Student: The target is UPF0102 protein CFF8240_0294 from Campylobacter fetus subsp. fetus: MGLKEYLFGFKGENMAAKYLVSQGFEILEKNFHSKFGEIDIIAKKDDVLHFVEVKSTSKDYETIYRVTQNKIYKIIKTINFYMLKYDFDLNYQIDIICIEQNKVKFIQNVSF

The starting antibody Fv is: VH: QITLKESGPTLVKPTQTLTLTCTVSGFDLAERQIHWIRQPPGKALEWLGVIAPFGLGSYNAAFMSRLTITKDNSKNQVVLTMNNMDPVDTATYYCARRESTIPSFTYWGQGTLVTVSS VL: DIQMTQSPSSLSASVGDRVTITCKASQDISNRFAWYQQKPGKAPKLLIYDATKLHTGVPDRFSGSGYGTDFTFTISSLQPEDIATYFCQQYDRGHRTFGQGTKLEIK

Backbone model:
């Protein structure tokens, strides 16, 4: 992954976080890392935790999400770790935010 | 509707391993944390540890060298294993869970008294 | 670890009396604090969480106050069914810790 692609991902995550705040979300964490995996944004609204993946296109969402069961299990393990670490046992959902040419698409509660 | 029930031996000899099972109903064990707490007779409650829905455990440092919590979601069971029991470990053992938005324990099992004696 | 110290260890009061129990944390825990009731031979029952919030179904004669290190539990008018041990709990950081309890008896 080149430096320009890395910096683009960082900019997209900041745009996603600003979008979430504008929608009434509290940002709890950005770029959470654990030995089990990573989560781009962790947010809270109405006593529900939102574990948000940020993508540069909606095409990445459809391809990655439907094919990779092992990635989903790593996300769930990371979610469990986060909640133990910060003493949460709230209801949660996994969301996708797609950033395409400064356009935000928020896809809530993706099912597995 | 939501219930938790502890089961296992009531008498254990010093140095033996204690195994207790918490059987739950009325909720999906794959979605909620389960905690273990004990109460020595006439003394304060002591938090032992917690197991997350996917099986990750976290333990009180005072017990972590001899304490393991495991689970089987398909059987609705959470298991406490405590090695090297001593008479000071005599206590009523509880499993418990919290409600989603309340950080305190809202559901408790009835508890089981475990006596550690020669 | 955060130590929770309750006062008194026991008390005796008449029906209708105002009862007050206190709990002191060894460190600032903000409002991350709860009160429980435990009757003989029974599991604990949550009464108050976040220092002041009544759990669902708890009578309004029970109340809690405090912030930081000093917390107070009050029964405004003692009833016969309130015979129990009452204890506090913190959940601010680390593992949860509990007070040693206050045994409440009716004269």
């Amino acid at each position: 992954m080149g430096l320009k692609e890395y910096l683009f991902g960082f900019k997209g995550e900041n745009m996603a976080a600003k979008y979430l705040v504008s929608q009434g979300f509290e940002i709890l964490e950005k770029n959470f890392h654990s030995k089990f995996g990573e989560i781009d944004i962790i947010a809270k609204k109405d006593d529900v935790l939102h574990f948000v993946e940020v993508k540069s296109t909606s095409k990445d969402y459809e391809t990655i999400y439907r094919v990779t069961q092992n990635k989903i299990y790593k996300i769930i393990k990371t979610i469990n770790f986060y909640m133990l670490k910060y003493d949460f046992d709230l209801n949660y959902q996994i969301d996708i935010i797609c950033i395409e040419q400064n356009k935000v698409k928020f896809i809530q509660n993706v099912s597995f | 509707q939501i219930t938790l029930k502890e089961s296992g031996p009531t008498l254990v000899k010093p140095t033996q391993t204690l195994t207790l099972t918490c059987t739950v109903s009325g909720f999906d064990l794959a979605e909620r944390q389960i905690h273990w707490i004990r109460q020595p007779p006439g003394k304060a409650l002591e938090w032992l540890g917690v197991i997350a829905p996917f099986g990750l455990g976290s333990y009180n440092a005072a017990f972590m060298s001899r304490l393991t919590i495991t689970k089987d979601n398909s059987k609705n069971q959470v298991v406490l294993t405590m090695n090297n029991m001593d008479p000071v470990d005599t206590a009523t053992y509880y499993c418990a869970r919290r409600e989603s938005t309340i950080p305190s324990f809202t559901y408790w099992g009835q508890g089981t008294l475990v006596t550690v004696s020669s | 670890d955060i130590q929770m110290t309750q006062s008194p260890s026991s008390l005796s009061a008449s029906v209708g009396d105002r009862v007050t129990i206190t709990c002191k944390a060894s460190q600032d825990i903000s409002n991350r604090f709860a009160w429980y009731q435990q009757k003989p031979g029974k599991a604990p029952k949550l009464l108050i969480y976040d220092a002041t919030k009544l759990h669902t179904g708890v009578p309004d004669r029970f109340s809690g106050s405090g912030y930081g290190t000093d917390f107070t539990f009050t029964i405004s008018s003692l009833q016969p069914e309130d015979i129990a041990t009452y204890f506090c709990q913190q959940y601010d950081r680390g593992h949860r810790t509990f007070g040693q309890g206050t045994k409440l008896e009716i004269k």

Tutor: All structures and binding effects discussed here are computed predictions, not measurements.

Student: Numbering sequentially along each chain, the first candidate is heavy-chain Pro53Leu in CDR-H2, where proline only grazes target Asn80. How well does it bind?

Tutor: It is predicted to bind far less well, so the starting design remains the current lead. No reliable bound pose emerges. A bulky hydrophobic side chain may sit poorly beside that polar asparagine.

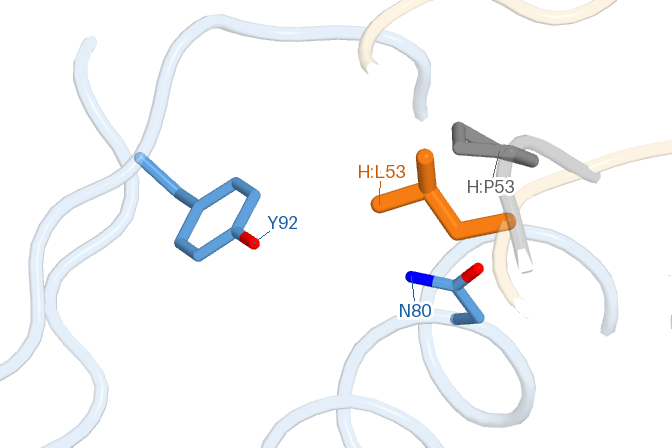
Heavy-chain Pro53Leu near target Asn80 and Tyr92, with the old side chain gray, the new one orange and target residues blue. The close-ups each come from a single predicted structure, whose polar contacts are dashed; the text follows the consensus of the predictions, so the two can differ.

Student: Is heavy-chain Gln33Ile with Pro53Gly favourable? The proline brushes target Asn80. Gln33, in CDR-H1, rests against target Leu84 and Asp89, hydrogen-bonds to the Phe88 backbone, and bonds to Asp89 through its own backbone.

Tutor: No, the pair is predicted to be strongly unfavourable, with no dependable placement on the target. Isoleucine cannot make glutamine's side-chain hydrogen bond, which may matter, but either substitution could be responsible.

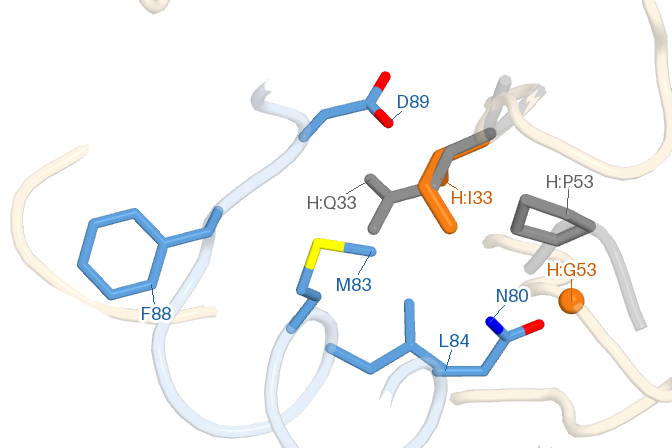
Heavy-chain Gln33Ile and Pro53Gly near target Asn80, Leu84, Phe88 and Asp89.

Student: Is there any benefit from heavy-chain Phe54Met? This CDR-H2 phenylalanine lies against target Ile76, and its backbone hydrogen-bonds to Asn80.

Tutor: Yes, a predicted benefit, and this becomes the current lead. Methionine keeps both interactions and also packs against target Tyr73 and Asn80. Its flexible hydrophobic side chain probably follows the helix surface better than a rigid ring does.

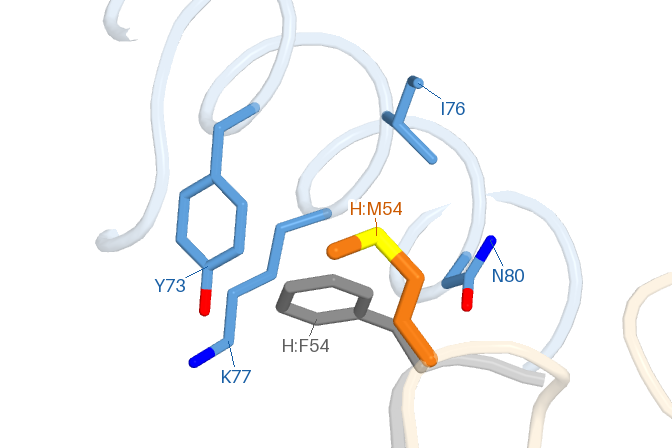
Heavy-chain Phe54Met near target Tyr73, Ile76, Lys77 and Asn80.

Student: Heavy-chain Gln33Leu alone replaces the glutamine that contacts target Leu84, Phe88 and Asp89. Better, worse or equivalent?

Tutor: A far worse binder in the predictions, with no trustworthy pose. Leucine is similar in size but lacks the amide, suggesting that hydrogen bonding to the target backbone matters more here than filling space.

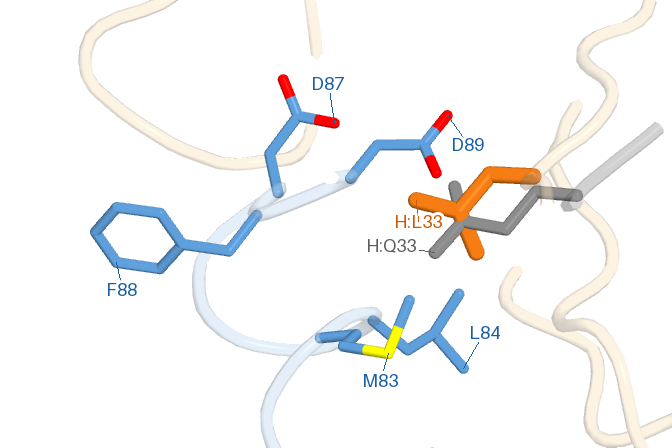
Heavy-chain Gln33Leu near target Leu84, Phe88 and Asp89.

Student: Heavy-chain Ser104, in CDR-H3, has no consistent target contact. How is binding after Ser104Ala?

Tutor: It is expected to be much weaker, and the pose becomes uncertain. Target contacts do not explain this. The hydroxyl might support the loop's shape, but that is conjecture.

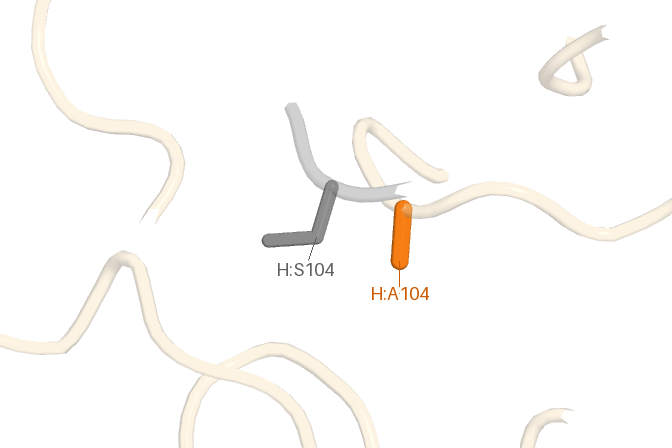
Heavy-chain Ser104Ala, with no target residue close enough to draw.

Student: Heavy-chain Leu56, in CDR-H2, nestles against target Phe36, Phe81 and Leu84. Is Leu56Lys a favourable change?

Tutor: No, it is computed to be highly unfavourable, leaving no convincing complex. Those target residues form a hydrophobic patch, where lysine would probably have to shed water without finding a partner for its charge.

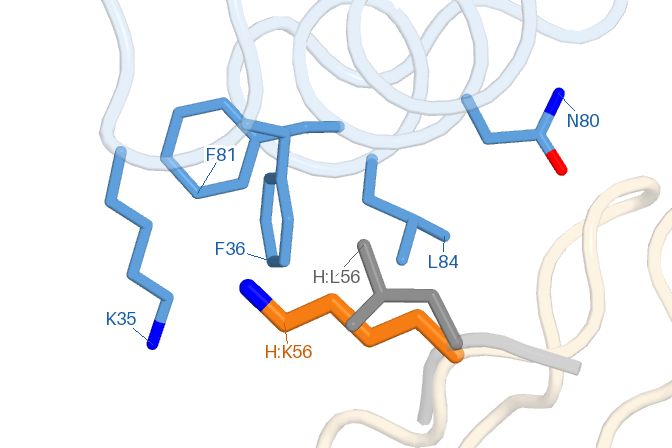
Heavy-chain Leu56Lys near target Phe36, Phe81 and Leu84.

Student: Is anything gained from heavy-chain Gln33Asn with Pro53Thr? The glutamine engages target Leu84, Phe88 and Asp89, while the proline skims Asn80.

Tutor: Nothing; the pair is a large predicted liability, with no settled pose. Asparagine keeps an amide but is one carbon shorter, so it may fall short of the target backbone. The threonine could also contribute.

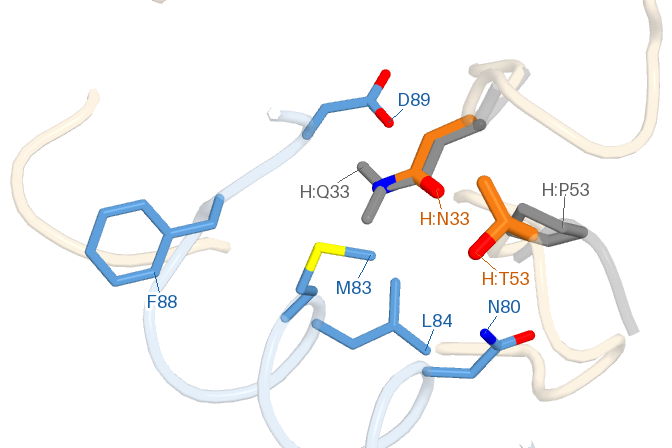
Heavy-chain Gln33Asn and Pro53Thr near target Asn80, Phe88 and Asp89.

Student: How do you rate heavy-chain Ala52Gln with light-chain Arg96His? The CDR-H2 alanine sits against target Asn80 and Leu84, and the CDR-L3 arginine forms a salt bridge with target Asp87.

Tutor: As a much worse predicted binder that cannot be placed reliably. Glutamine may crowd the helix, while the shorter, mostly neutral histidine probably gives up the salt bridge. Their effects cannot be separated here.

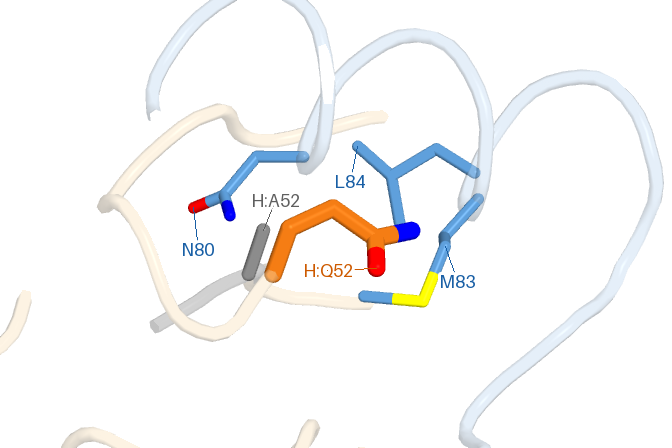
Heavy-chain Ala52Gln near target Asn80, Met83 and Leu84.

Student: In heavy-chain CDR-H2, Pro53 lightly touches target Asn80, and Ser58 just reaches target Leu84. How well does Pro53Arg with Ser58Arg bind?

Tutor: Far less well, according to the prediction, and its contacts are uncertain. Two long, charged side chains may be hard to accommodate where this loop meets a partly hydrophobic helix.

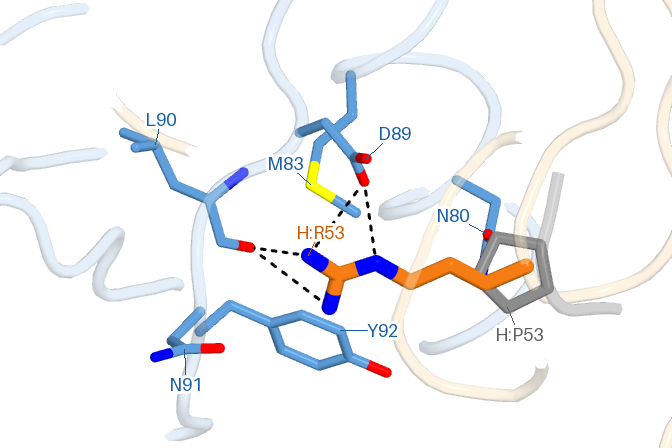
Heavy-chain Pro53Arg near target Asn80, Met83, Asp89 and Tyr92.

Student: Is heavy-chain Gln33Ile with Ser104Ala favourable? The glutamine meets target Leu84, Phe88 and Asp89; the serine has no regular target partner.

Tutor: No, it is modelled as very unfavourable, without a credible pose. That fits the separate predicted losses from Ser104Ala and from a hydrophobic residue at heavy-chain position 33.

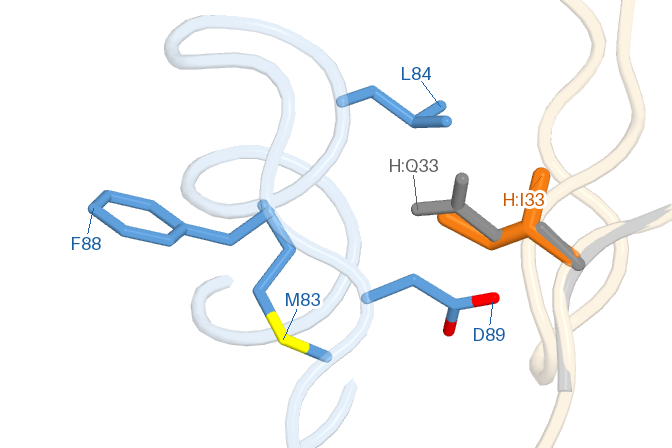
Heavy-chain Gln33Ile near target Leu84, Phe88 and Asp89.

Student: Any benefit from heavy-chain Glu31Arg with light-chain Gly94Arg? The CDR-H1 glutamate grazes target Asp89, and the CDR-L3 glycine makes no lasting contact.

Tutor: Yes, predicted binding improves, and both join Phe54Met in the current lead. Light-chain Arg94 hydrogen-bonds to the backbone of target Leu84, while heavy-chain Arg31 still only grazes Asp89. Heavy-chain Arg32 gains a hydrogen bond to the target Asp89 backbone, and heavy-chain Gln33 loses its packing against Leu84. Added positive charge plausibly suits the target loop carrying Asp87 and Asp89, though neither substitution can take sole credit.

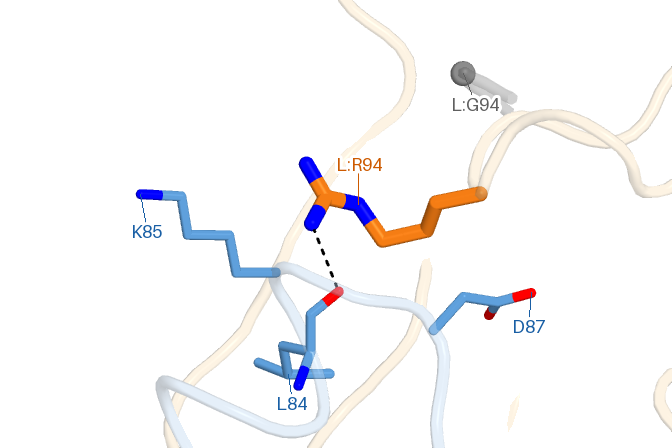
Light-chain Gly94Arg near target Leu84, Lys85 and Asp87.

Student: Heavy-chain Arg32, in CDR-H1, now hydrogen-bonds to target Asn91 and the Asp89 backbone. Is Arg32Ser better, worse or equivalent?

Tutor: Far worse, as computed, with no clear binding arrangement. Serine is probably too short to preserve those bonds, and it removes a positive charge beside the acidic loop.

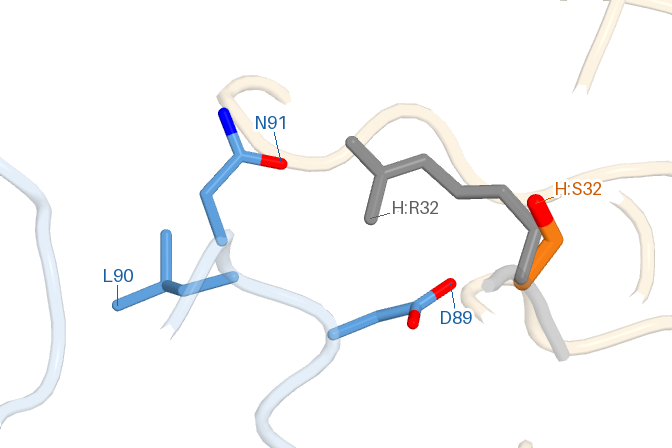
Heavy-chain Arg32Ser near target Asp89, Leu90 and Asn91.

Student: How is binding after heavy-chain Ala52His alone, replacing the alanine tucked against target Asn80 and Leu84?

Tutor: It is predicted to be much weaker, and no pose is secure. The likely reason is space: a methyl group fits against the helix where an imidazole ring may not.

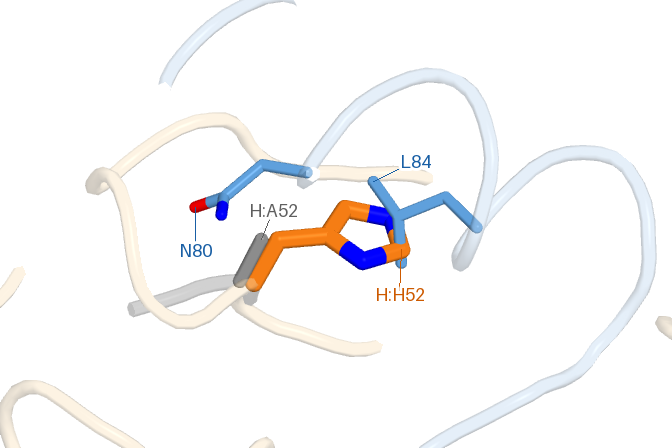
Heavy-chain Ala52His near target Asn80 and Leu84.

Student: Is heavy-chain Ala52Leu with Arg98Asp favourable? The alanine contacts target Asn80 and Leu84. The CDR-H3 arginine hydrogen-bonds to the target Asp87 backbone and leans on Asp89.

Tutor: No, the prediction is strongly unfavourable, with the complex left uncertain. Leucine may overfill the alanine's space, and aspartate may be repelled by the acidic loop. Either could account for the loss.

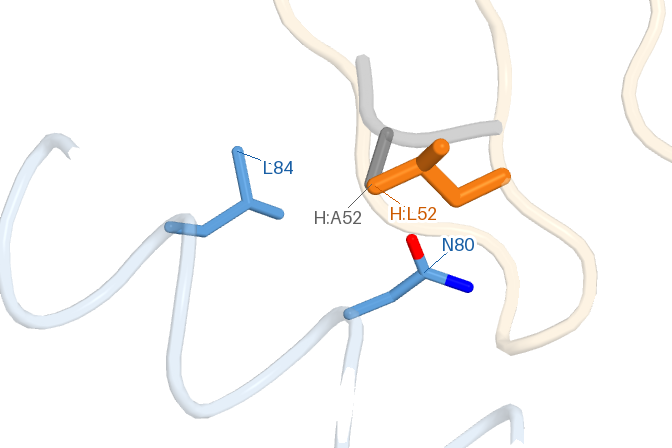
Heavy-chain Ala52Leu near target Asn80 and Leu84.

Student: Does heavy-chain Pro53Gly with Ser58Ala bring any benefit? In the current lead, the proline rests against target Asn80 and the serine brushes Leu84.

Tutor: Yes, a predicted benefit, so both enter the current lead. Gly53 hydrogen-bonds to target Asn80 through its backbone, while Ala58 has no stable contact. Heavy-chain Arg31 now packs against target Tyr92 and bonds to its backbone, and heavy-chain Leu56 reaches target Lys77. In exchange, heavy-chain Ala52 and Met54 lose their contacts with Asn80. Glycine's flexibility may let the loop resettle, although Ala58 could contribute. This also points to Gln33Ile as the likelier problem in the earlier glycine candidate.

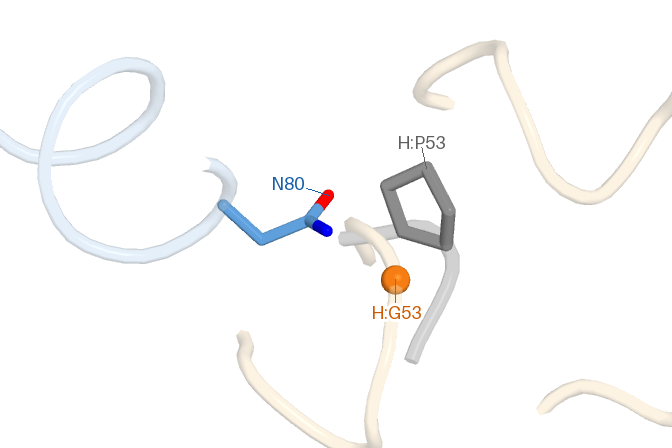
Heavy-chain Pro53Gly near target Asn80.

Student: Light-chain Asp92, in CDR-L3, has no persistent target contact. How does Asp92Tyr compare?

Tutor: Predicted binding is about equivalent, so it is not carried forward. Tyrosine finds no steady partner either, probably because this position lies outside the interface.

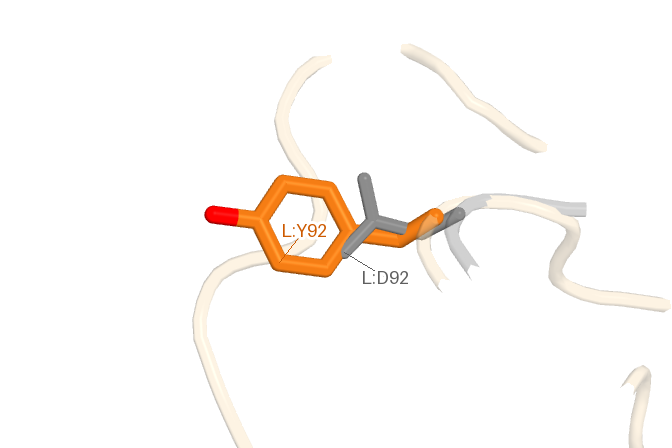
Light-chain Asp92Tyr, with no target residue close enough to draw.

Student: How well does heavy-chain Gln33Arg with Ser104Ala bind? The glutamine bonds to the target Phe88 backbone and Asp89, also packing against the latter; the serine still lacks a firm contact.

Tutor: Far less well, by prediction. Yet Arg33 keeps the Phe88 bond and Asp89 packing, and adds packing and a salt bridge with target Asp87, while light-chain Arg94 gains packing against Leu84. The backbone bond from position 33 to Asp89 disappears, as does heavy-chain Ser100's contact with target Leu90. Ser104Ala is damaging alone, so arginine may not be at fault, but its salt bridge does not rescue the pair.

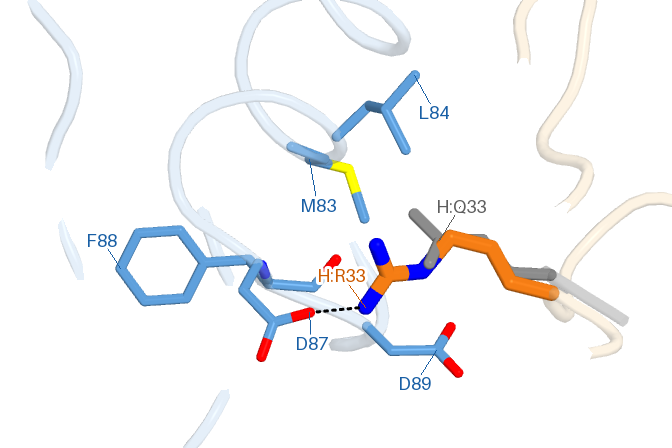
Heavy-chain Gln33Arg near target Asp87, Phe88 and Asp89.

Student: Is heavy-chain Gly53Asp with Ser100Arg favourable? The glycine's backbone bonds to target Asn80, and the CDR-H3 serine lies against target Leu90.

Tutor: It is predicted to be roughly neutral, so the current lead stays. Asp53 keeps the backbone bond. Arg100 retains the Leu90 contact, forms a salt bridge with target Asp89, bonds to its backbone, and both packs against and bonds to Asn91. Heavy-chain Ala52 regains target Asn80, but heavy-chain Arg32 loses its Asn91 bond. The arginines may compete for partners, or the substitutions may offset each other.

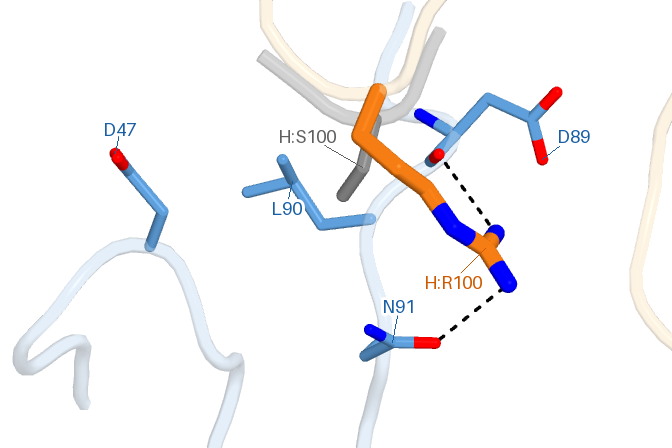
Heavy-chain Ser100Arg near target Asp47, Asp89, Leu90 and Asn91.

Student: Which design is best overall?

Tutor: The one with heavy-chain Glu31Arg, Pro53Gly, Phe54Met and Ser58Ala, plus light-chain Gly94Arg. It is predicted to bind far better than the start, with a confidently modelled interface.

Its sequence is: VH: QITLKESGPTLVKPTQTLTLTCTVSGFDLARRQIHWIRQPPGKALEWLGVIAGMGLGAYNAAFMSRLTITKDNSKNQVVLTMNNMDPVDTATYYCARRESTIPSFTYWGQGTLVTVSS VL: DIQMTQSPSSLSASVGDRVTITCKASQDISNRFAWYQQKPGKAPKLLIYDATKLHTGVPDRFSGSGYGTDFTFTISSLQPEDIATYFCQQYDRRHRTFGQGTKLEIK

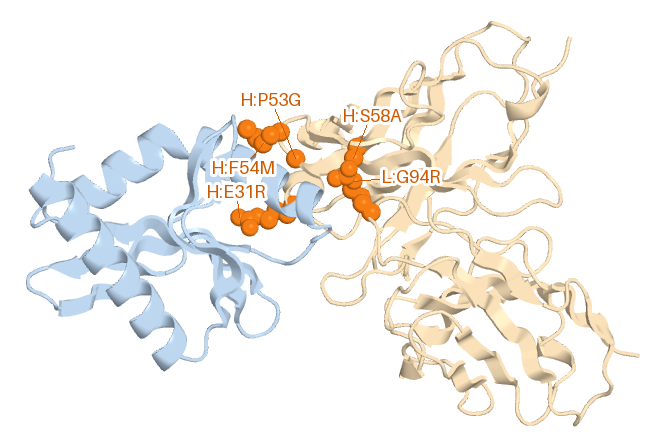
The whole final complex, with the target pale blue, the binder pale orange and side chains that differ from the start as orange spheres.

Student: What does this target want from a binder?

Tutor: Along its helix, the predictions favour hydrophobic side chains: flexible heavy-chain Met54 against target Tyr73, Ile76 and Lys77, and heavy-chain Leu56 against Phe81 and nearby Phe36. Beside them, they favour small heavy-chain Ala52 against target Leu84 and a backbone hydrogen bond from heavy-chain position 53 to Asn80, which glycine or aspartate can supply.

Around the acidic loop, they favour hydrogen-bond donors and positive charge. Heavy-chain Arg31, Gln33 and Arg98 bond to the target backbone at Tyr92, Phe88 and Asp87 respectively, and heavy-chain Arg32 engages Asp89 and Asn91. Light-chain Arg94 bonds to the target Leu84 backbone, and light-chain Arg96 pairs with Asp87.

On the heavy chain, the predictions argue against serine at 32, hydrophobic residues at 33, bulk at 52, leucine at 53 and lysine at 56. They also favour keeping Ser104, despite its lack of steady target contact, and they do not reward every added salt bridge.